# Fitting a helical minibinder to a Sphingomonas NTF2 family protein

A surface that mixes opposite charges with greasy patches is an awkward thing to bind, because a side chain that suits one neighbour may repel the next. This site on a nuclear transport factor 2 family protein from Sphingomonas posed that problem, with acidic loops beside strands carrying arginines, aspartates and hydrophobic residues. All structures and changes in binding here were computed rather than measured.

The target: MKRIGLVAAVALAACTPAAKQPGGSKETAAAAATSARPSDGESEAYMRKAEEDWAALAVRQIPGLMERIIADDYVGVSSGGDVRDKAKQVAGEEADGTFVSSKLEYVHYRHFGDTVIAQGQESLKRADGKPDLQLIWNDIWMFRDAKWQVVASQDSVLPAKQ

The starting 90-residue minibinder: SDDYYAIIDVLKDIVKEIKKKNPDKLSEDTMKEIFEKAVEKHPGLSDESEERLYRRVMRRFRVTGGKSKEILPYLGRLIDLYFDLAEQSQ

Structure prediction before any mutation:
């Protein structure tokens, strides 16, 4: 399970620079998309915070997070092979005491214009004292409608250290 | 020892039975019956694991008022949790 947790509630929309540039159809569309998208550094900072909060859903409720960051056309694949749309990803789960803390070990960002591939690893400390659960994943972010959202994800579980 | 795959099999049977009945809402008696039948099919589940799983499932059932649209996603995520725990143990 990529990130355990559930919540309802409204979250803040992604911050974007509000630079709009009217003009010819092709050039104006390209210019508007470029000027509306935050810098790579700003985008990574936003995604880092979102990925930290996503991992923390295993530990505590964060109302509205999933609704905000998961795209309507999202497809995720869990470590167990469950294919999830947005409704499945958002629904039905809350932190239940299985994990007591979360940590992002790293996130590497690869930028392809309006698409970013965020590859990362997270640790979830178990309440029962057994070795941390280690998840390694790819999240594909797209900038659309003046916001970054996750359109695809894929998770795997790493073996516990002996 | 850990019964993670037995727990997963029980949960999958519970999901299958709820989908087969396709109710908007389950009564508590129906939910208990579904749980008990699933456990009967998987005798490898320890008594301790059965008790813990029952408490976890029934707590969520009661919180949701038995609504299938809320229970089914929860059971799916619970299956993913136990799969993750089983996989890290490999």
């Amino acid at each position: 399970m990529k990130r355990i947790g559930l919540v309802a509630a409204v979250a803040l929309a992604a911050c974007t620079p509000a630079a709009k540039q009217p003009g010819g159809s092709k050039e104006t569309a390209a210019a508007a998309a470029t000027s509306a998208r935050p810098s790579d550094g700003e985008s990574e900072a936003y995604m880092r915070k979102a990925e930290e909060d996503w991992a923390a859903l295993a530990v505590r409720q964060i109302p509205g997070l999933m609704e905000r960051i998961i795209a309507d056309d999202y497809v995720g694949v869990s470590s167990g092979g469950d294919v999830r749309d947005k409704a499945k990803q958002v629904a039905g789960e809350e932190a239940d005491g299985t994990f007591v803390s979360s940590k992002l070990e790293y996130v590497h960002y690869r930028h392809f214009g309006d698409t970013v591939i965020a590859q990362g690893q997270e640790s979830l400390k178990r309440a029962d004292g057994k070795p941390d659960l280690q998840l390694i994943w790819n999240d594909i972010w797209m900038f659309r409608d003046a916001k970054w959202q996750v359109v695809a994800s894929q998770d795997s579980v790493l073996p516990a250290k002996q | 020892s850990d019964d993670y795959y037995a727990i997963i099999d029980v949960l999958k049977d519970i999901v299958k039975e709820i989908k087969k009945k396709n109710p908007d809402k389950l009564s508590e008696d129906t939910m208990k019956e579904i749980f008990e039948k699933a456990v009967e099919k998987h005798p490898g589940l320890s008594d301790e694991s059965e008790e813990r799983l029952y408490r976890r499932v029934m707590r969520r059932f009661r919180v949701t008022g038995g609504k299938s649209k809320e229970i089914l996603p929860y059971l799916g995520r619970l299956i993913d949790l136990y799969f993750d725990l089983a996989e890290q143990s490999q």

The binder met the site mainly through helix 4, with helix 3 facing the acidic loop around the target's E94 and D96. Each round modified the best design so far and was compared with it.

## The contact face of helix 4

In round 1, introducing F83K+L85I was predicted to lower affinity sharply. The binder's F83 had rested on the target's S79 and G80, and L85 against R126. The variant had no reliable modelled placement, though a charge may be a poor substitute for a ring lying on that small-residue loop.

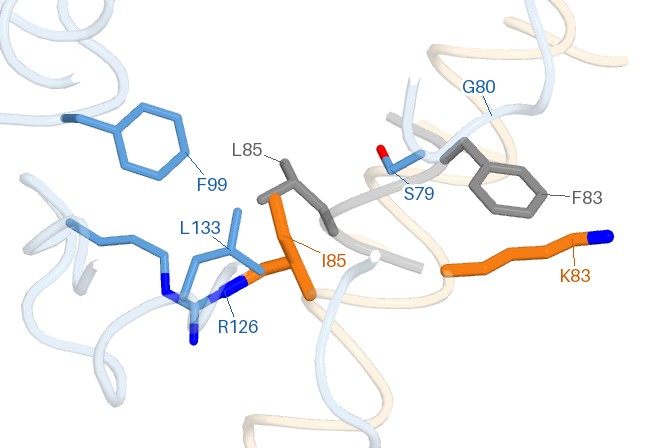
F83K+L85I near the target's S79, G80 and R126, with old side chains gray, new ones orange and target residues blue. These views use one predicted model apiece and draw its polar contacts as dashes; a bond that most other predictions lack is treated as absent in the text.

Predicted affinity following R77Q+F83L, in round 2, fell steeply. The binder's R77 had hydrogen-bonded to the backbone of target residues K88, Q89 and A91. Glutamine is shorter and neutral, and leucine lacks phenylalanine's flat face. With no trustworthy pose, either could have been responsible.

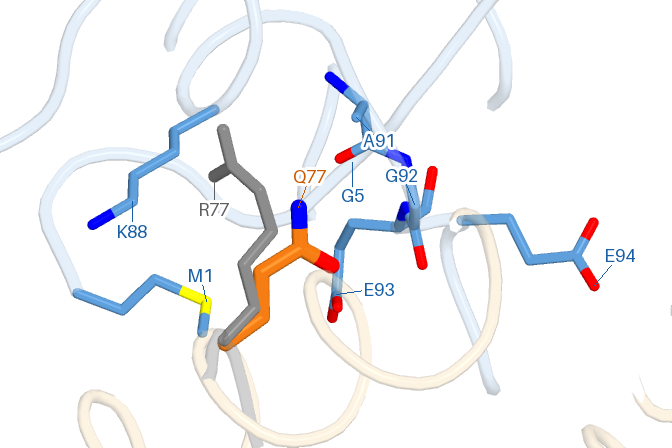
R77Q overlaid on the earlier pose, near the target's K88, A91 and E93.

The round 3 sequence, containing F83L+Q88M, was predicted to bind far more loosely. The binder's Q88 had hydrogen-bonded to the target's R126 and the backbone of P131 and D132, a network methionine cannot reproduce. No convincing pose emerged, and F83 had again been replaced too.

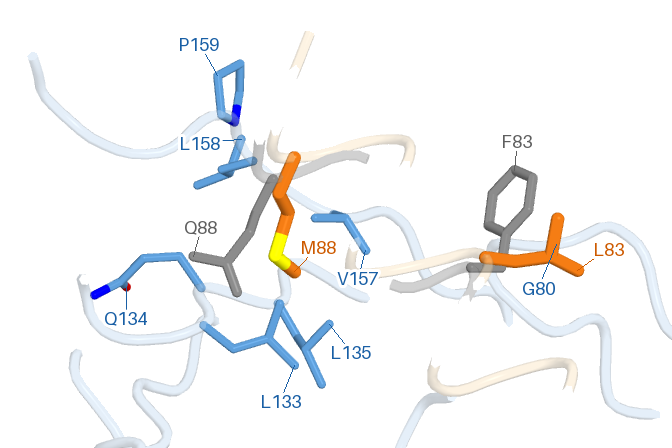
F83L+Q88M overlaid on the earlier pose, near the target's G80, L133 and V157.

Introducing D84Y+E87D in round 4 cut predicted affinity heavily. The binder's D84 had hydrogen-bonded to the target's S79, and both original residues had touched V157. Tyrosine may have been too bulky or aspartate too short, but the complex was too uncertain to tell.

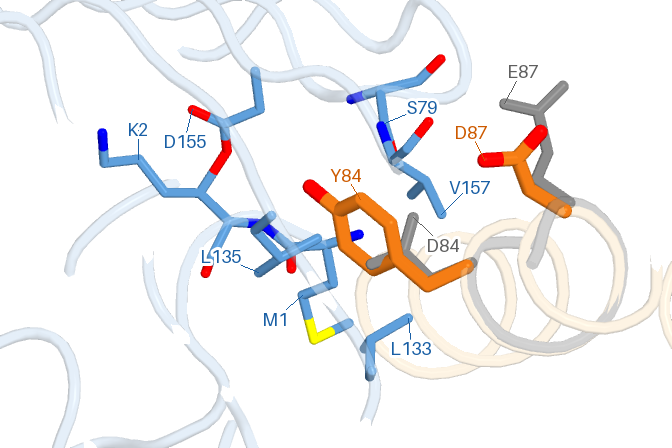
D84Y+E87D overlaid on the earlier pose, near the target's S79, L133 and V157.

After R60Y+L81A, in round 5, predicted affinity dropped a long way. The binder's R60 had formed a salt bridge with the target's E94, while L81 nestled against M1, I4, T98 and F99. The changes removed both a charge and hydrophobic bulk, and left no dependable pose.

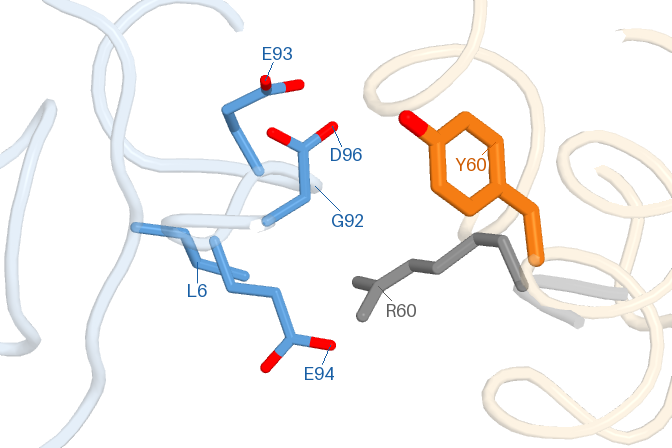
R60Y overlaid on the earlier pose, near the target's G92, E94 and D96.

The sequence containing G76F+L81M, round 6, was predicted to bind about as tightly as before and was not kept. The new F76 leaned on the target's K88, and M81 preserved leucine's contacts with I4, T98 and F99, suggesting that another sizeable hydrophobic residue could serve there.

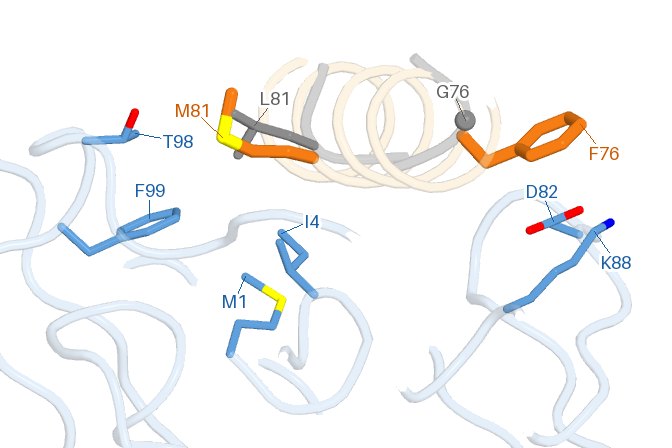
G76F+L81M near the target's I4, K88, T98 and F99.

## The charged residues of helices 3 and 4

In round 7, introducing R56K+D84K raised predicted affinity greatly, and both changes were carried forward. The binder's K56 kept arginine's bonds to the target's D96 and T98. K84 gave up aspartate's hydrogen bond to S79 but lay along L133, L135 and V157 and formed a salt bridge with D155, despite the target's nearby R84. Lysine's greasy stem and charged tip plausibly suited this patch, although neither change was tested alone.

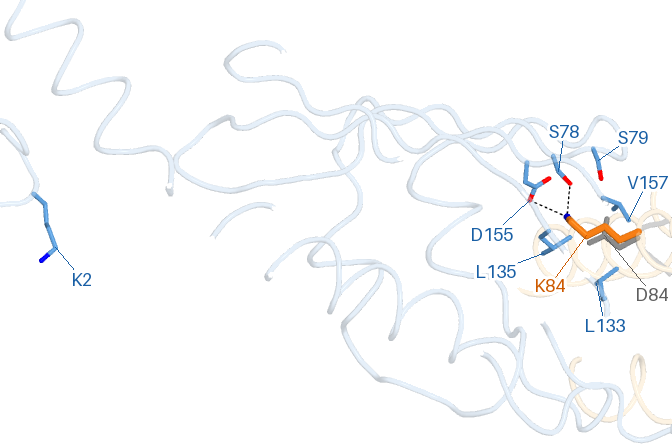
D84K among the target's L133, L135, D155 and V157.

Predicted affinity following V63R+G76D, in round 8, increased, making this the best design so far. Neither binder position had held a steady contact. Now D76 paired with the target's K88, though close to the like-charged D82, and R63 grazed Q61 and E94. Complementary charges at the rim may explain the gain.

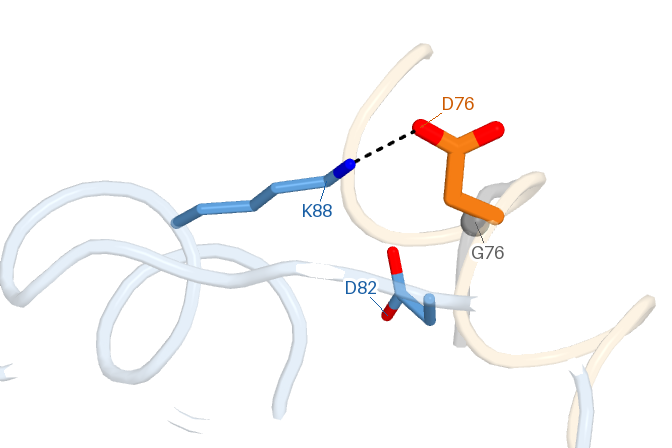
G76D beside the target's D82 and K88.

The round 9 sequence, containing D2S+D80A, was predicted to bind much more weakly. The binder's D2 had paired with the target's K130, while D80 had bridged to R84 and hydrogen-bonded to S78 and the G80 backbone. Losing two salt bridges is a plausible cause, but the variant could not be placed reliably.

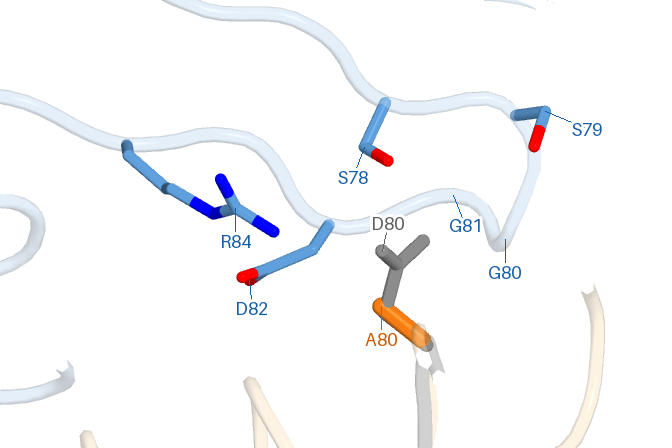
D80A overlaid on the earlier pose, near the target's S78, G80 and R84.

Introducing K56R+R77G in round 10 lowered predicted affinity drastically. Binder position 56 kept the same partners, whereas G77 lost arginine's hydrogen bond to the target's Q89 and salt bridge with E93. Glycine also tends to destabilize helices, so it was the likelier culprit, though not an isolated one.

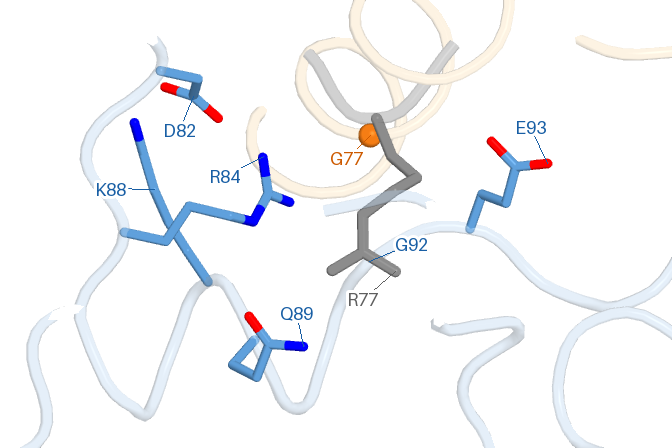
R77G near the target's R84, Q89 and E93.

## Helix 4 against the loops and strands

Following Y74R+K84D, in round 11, predicted affinity held roughly level, and the pair was set aside. The binder's Y74 had touched the target's E94 and hydrogen-bonded to D96; R74 only brushed A91, G92 and E93, while the binder's R60 gained a salt bridge with D96. D84 lost the D155 bridge but regained S79. Either the changes offset each other or that bridge mattered less than round 7 suggested.

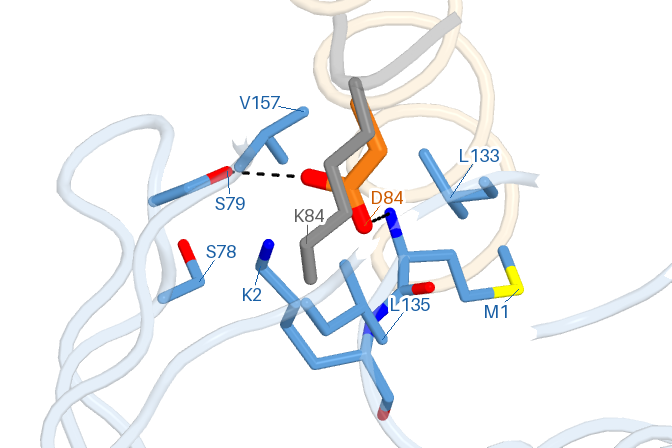
K84D near the target's S79, L133, L135 and V157.

The sequence containing Y74R+E87L, round 12, was predicted to bind more tightly and became the best design so far. R74 again made little contact, while the binder's R59 and R60 engaged the target's D96. L87 kept glutamate's contact with V157 and added S79, plausibly suiting a neighbour that offers no charge to pair with. Since round 11 shared Y74R, the difference between them lay in having K84 and L87 together.

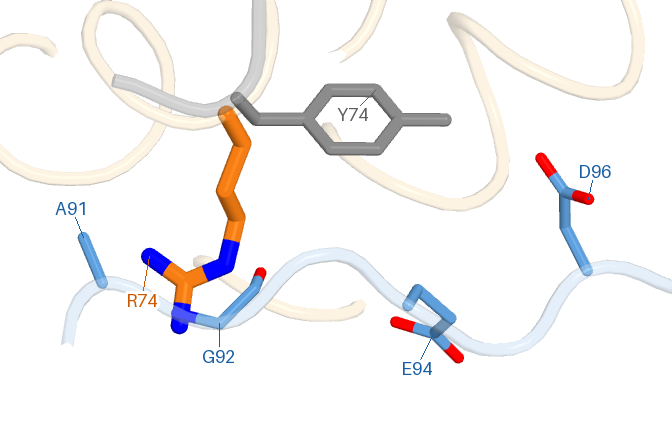
Y74R near the target's A91, G92, E94 and D96.

In round 13, introducing R77K+Q88E reduced predicted affinity. The binder's K77 retained the backbone hydrogen bonds to the target's K88 and Q89. E88, however, lost those to R126, P131 and D132. Unlike glutamine, glutamate cannot donate side-chain hydrogen bonds to backbone carbonyls, which may account for the decline.

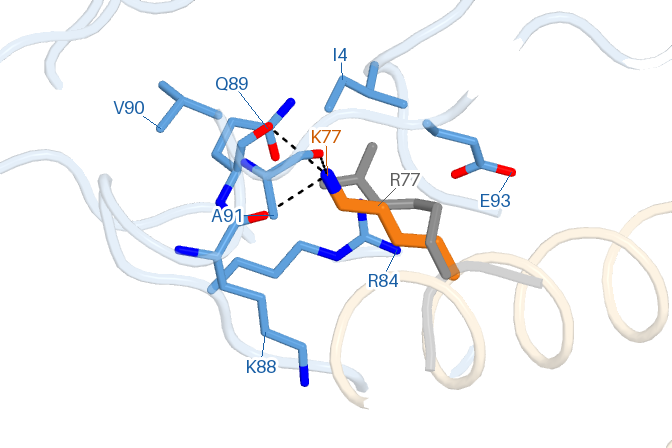
R77K near the target's R84, K88, Q89 and A91.

Predicted affinity after L81E+L87G, in round 14, decreased markedly. The binder's E81 gained a hydrogen bond to the target's T98 but put a negative charge against F99 and close to D96. G87 all but lost leucine's packing on S79 and V157. Both changes probably hurt by stripping away hydrophobic surface.

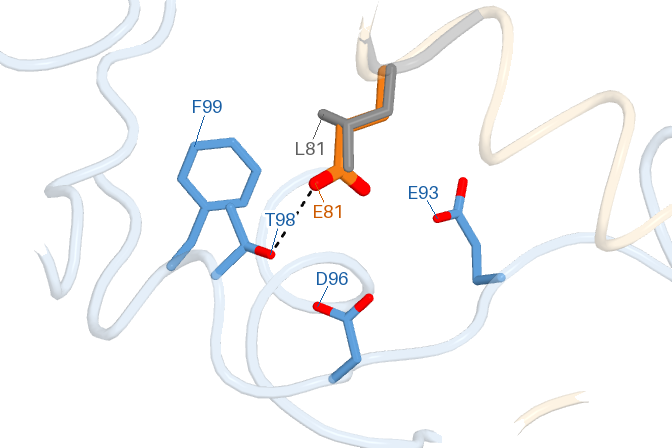
L81E near the target's D96, T98 and F99.

The round 15 sequence, containing R63Q+Q88Y, was predicted to bind more loosely. The binder's R63 had by then settled into a salt bridge with the target's E94, which glutamine lost. Y88 spread across P131 to Q134 and V157 to A160 but forfeited the hydrogen bonds to R126 and P131. Broader packing apparently did not repay the combined polar losses.

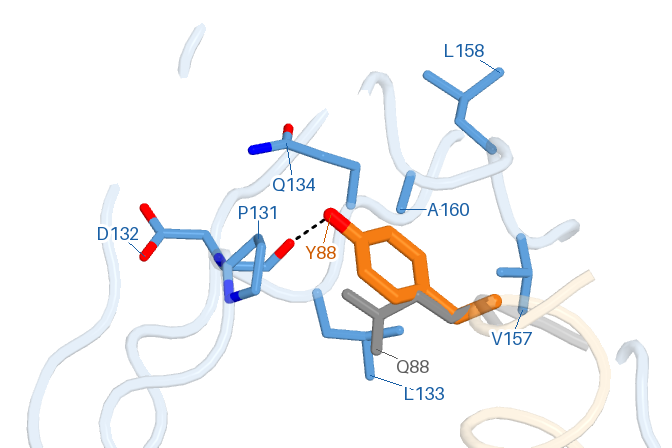
Q88Y among the target's P131, D132, L133, V157 and A160.

Introducing L81I+K84D in round 16 left predicted affinity about the same, and it was not adopted. The binder's I81 stayed on the target's F99 and added M1. D84 traded bonds to D155 and S78 for hydrogen bonds to S79 and the M1 backbone, again suggesting that this position had two workable arrangements.

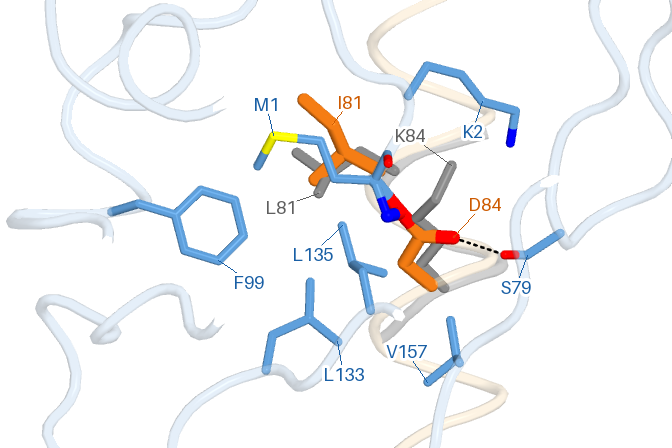
L81I+K84D near the target's M1, S79, F99 and V157.

## What this target asks of a binder

The overall best came from round 12. It carried R56K+V63R+Y74R+G76D+D84K+E87L and was predicted to bind far more tightly than the start, with a confidently modelled interface, although R74 and D76 held no steady contacts in it.

Its sequence: SDDYYAIIDVLKDIVKEIKKKNPDKLSEDTMKEIFEKAVEKHPGLSDESEERLYRKVMRRFRRTGGKSKEILPRLDRLIDLYFKLALQSQ

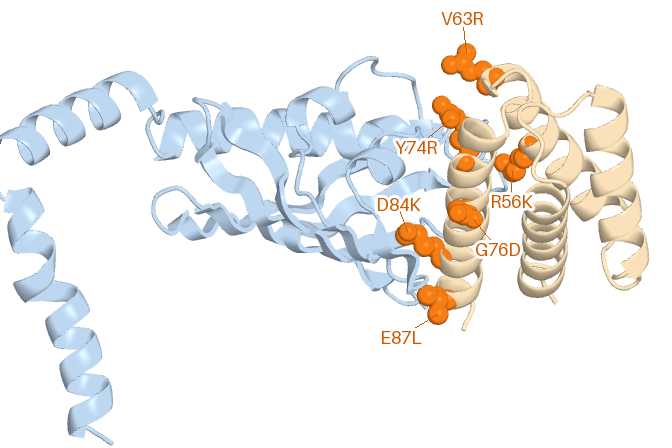
The final complex, with the target pale blue, the binder pale orange and side chains that differ from the start as orange spheres.

Because changes came in pairs, the lessons for single positions are inferences. The predictions favor a binder whose helix 4 carries the interface: R77 reaching the target's K88 and Q89 backbone, D80 meeting its S78 and R84, F83 covering G80, and Q88 bonding to R126 and the neighbouring loop. Binder position 81 suits leucine, methionine or isoleucine against F99, and 87 suits leucine against V157. Lysine at 84 reaches D155, though aspartate was tolerated in later designs. On helix 3, positive residues at 56, 59, 60 and 63 complement the target's E94 and D96.

The predictions argue against shrinking side chains at binder positions 77, 80, 81 or 87, placing an acid at 81 or tyrosine at 84, and replacing F83 or Q88, even with a residue that touches more of the target.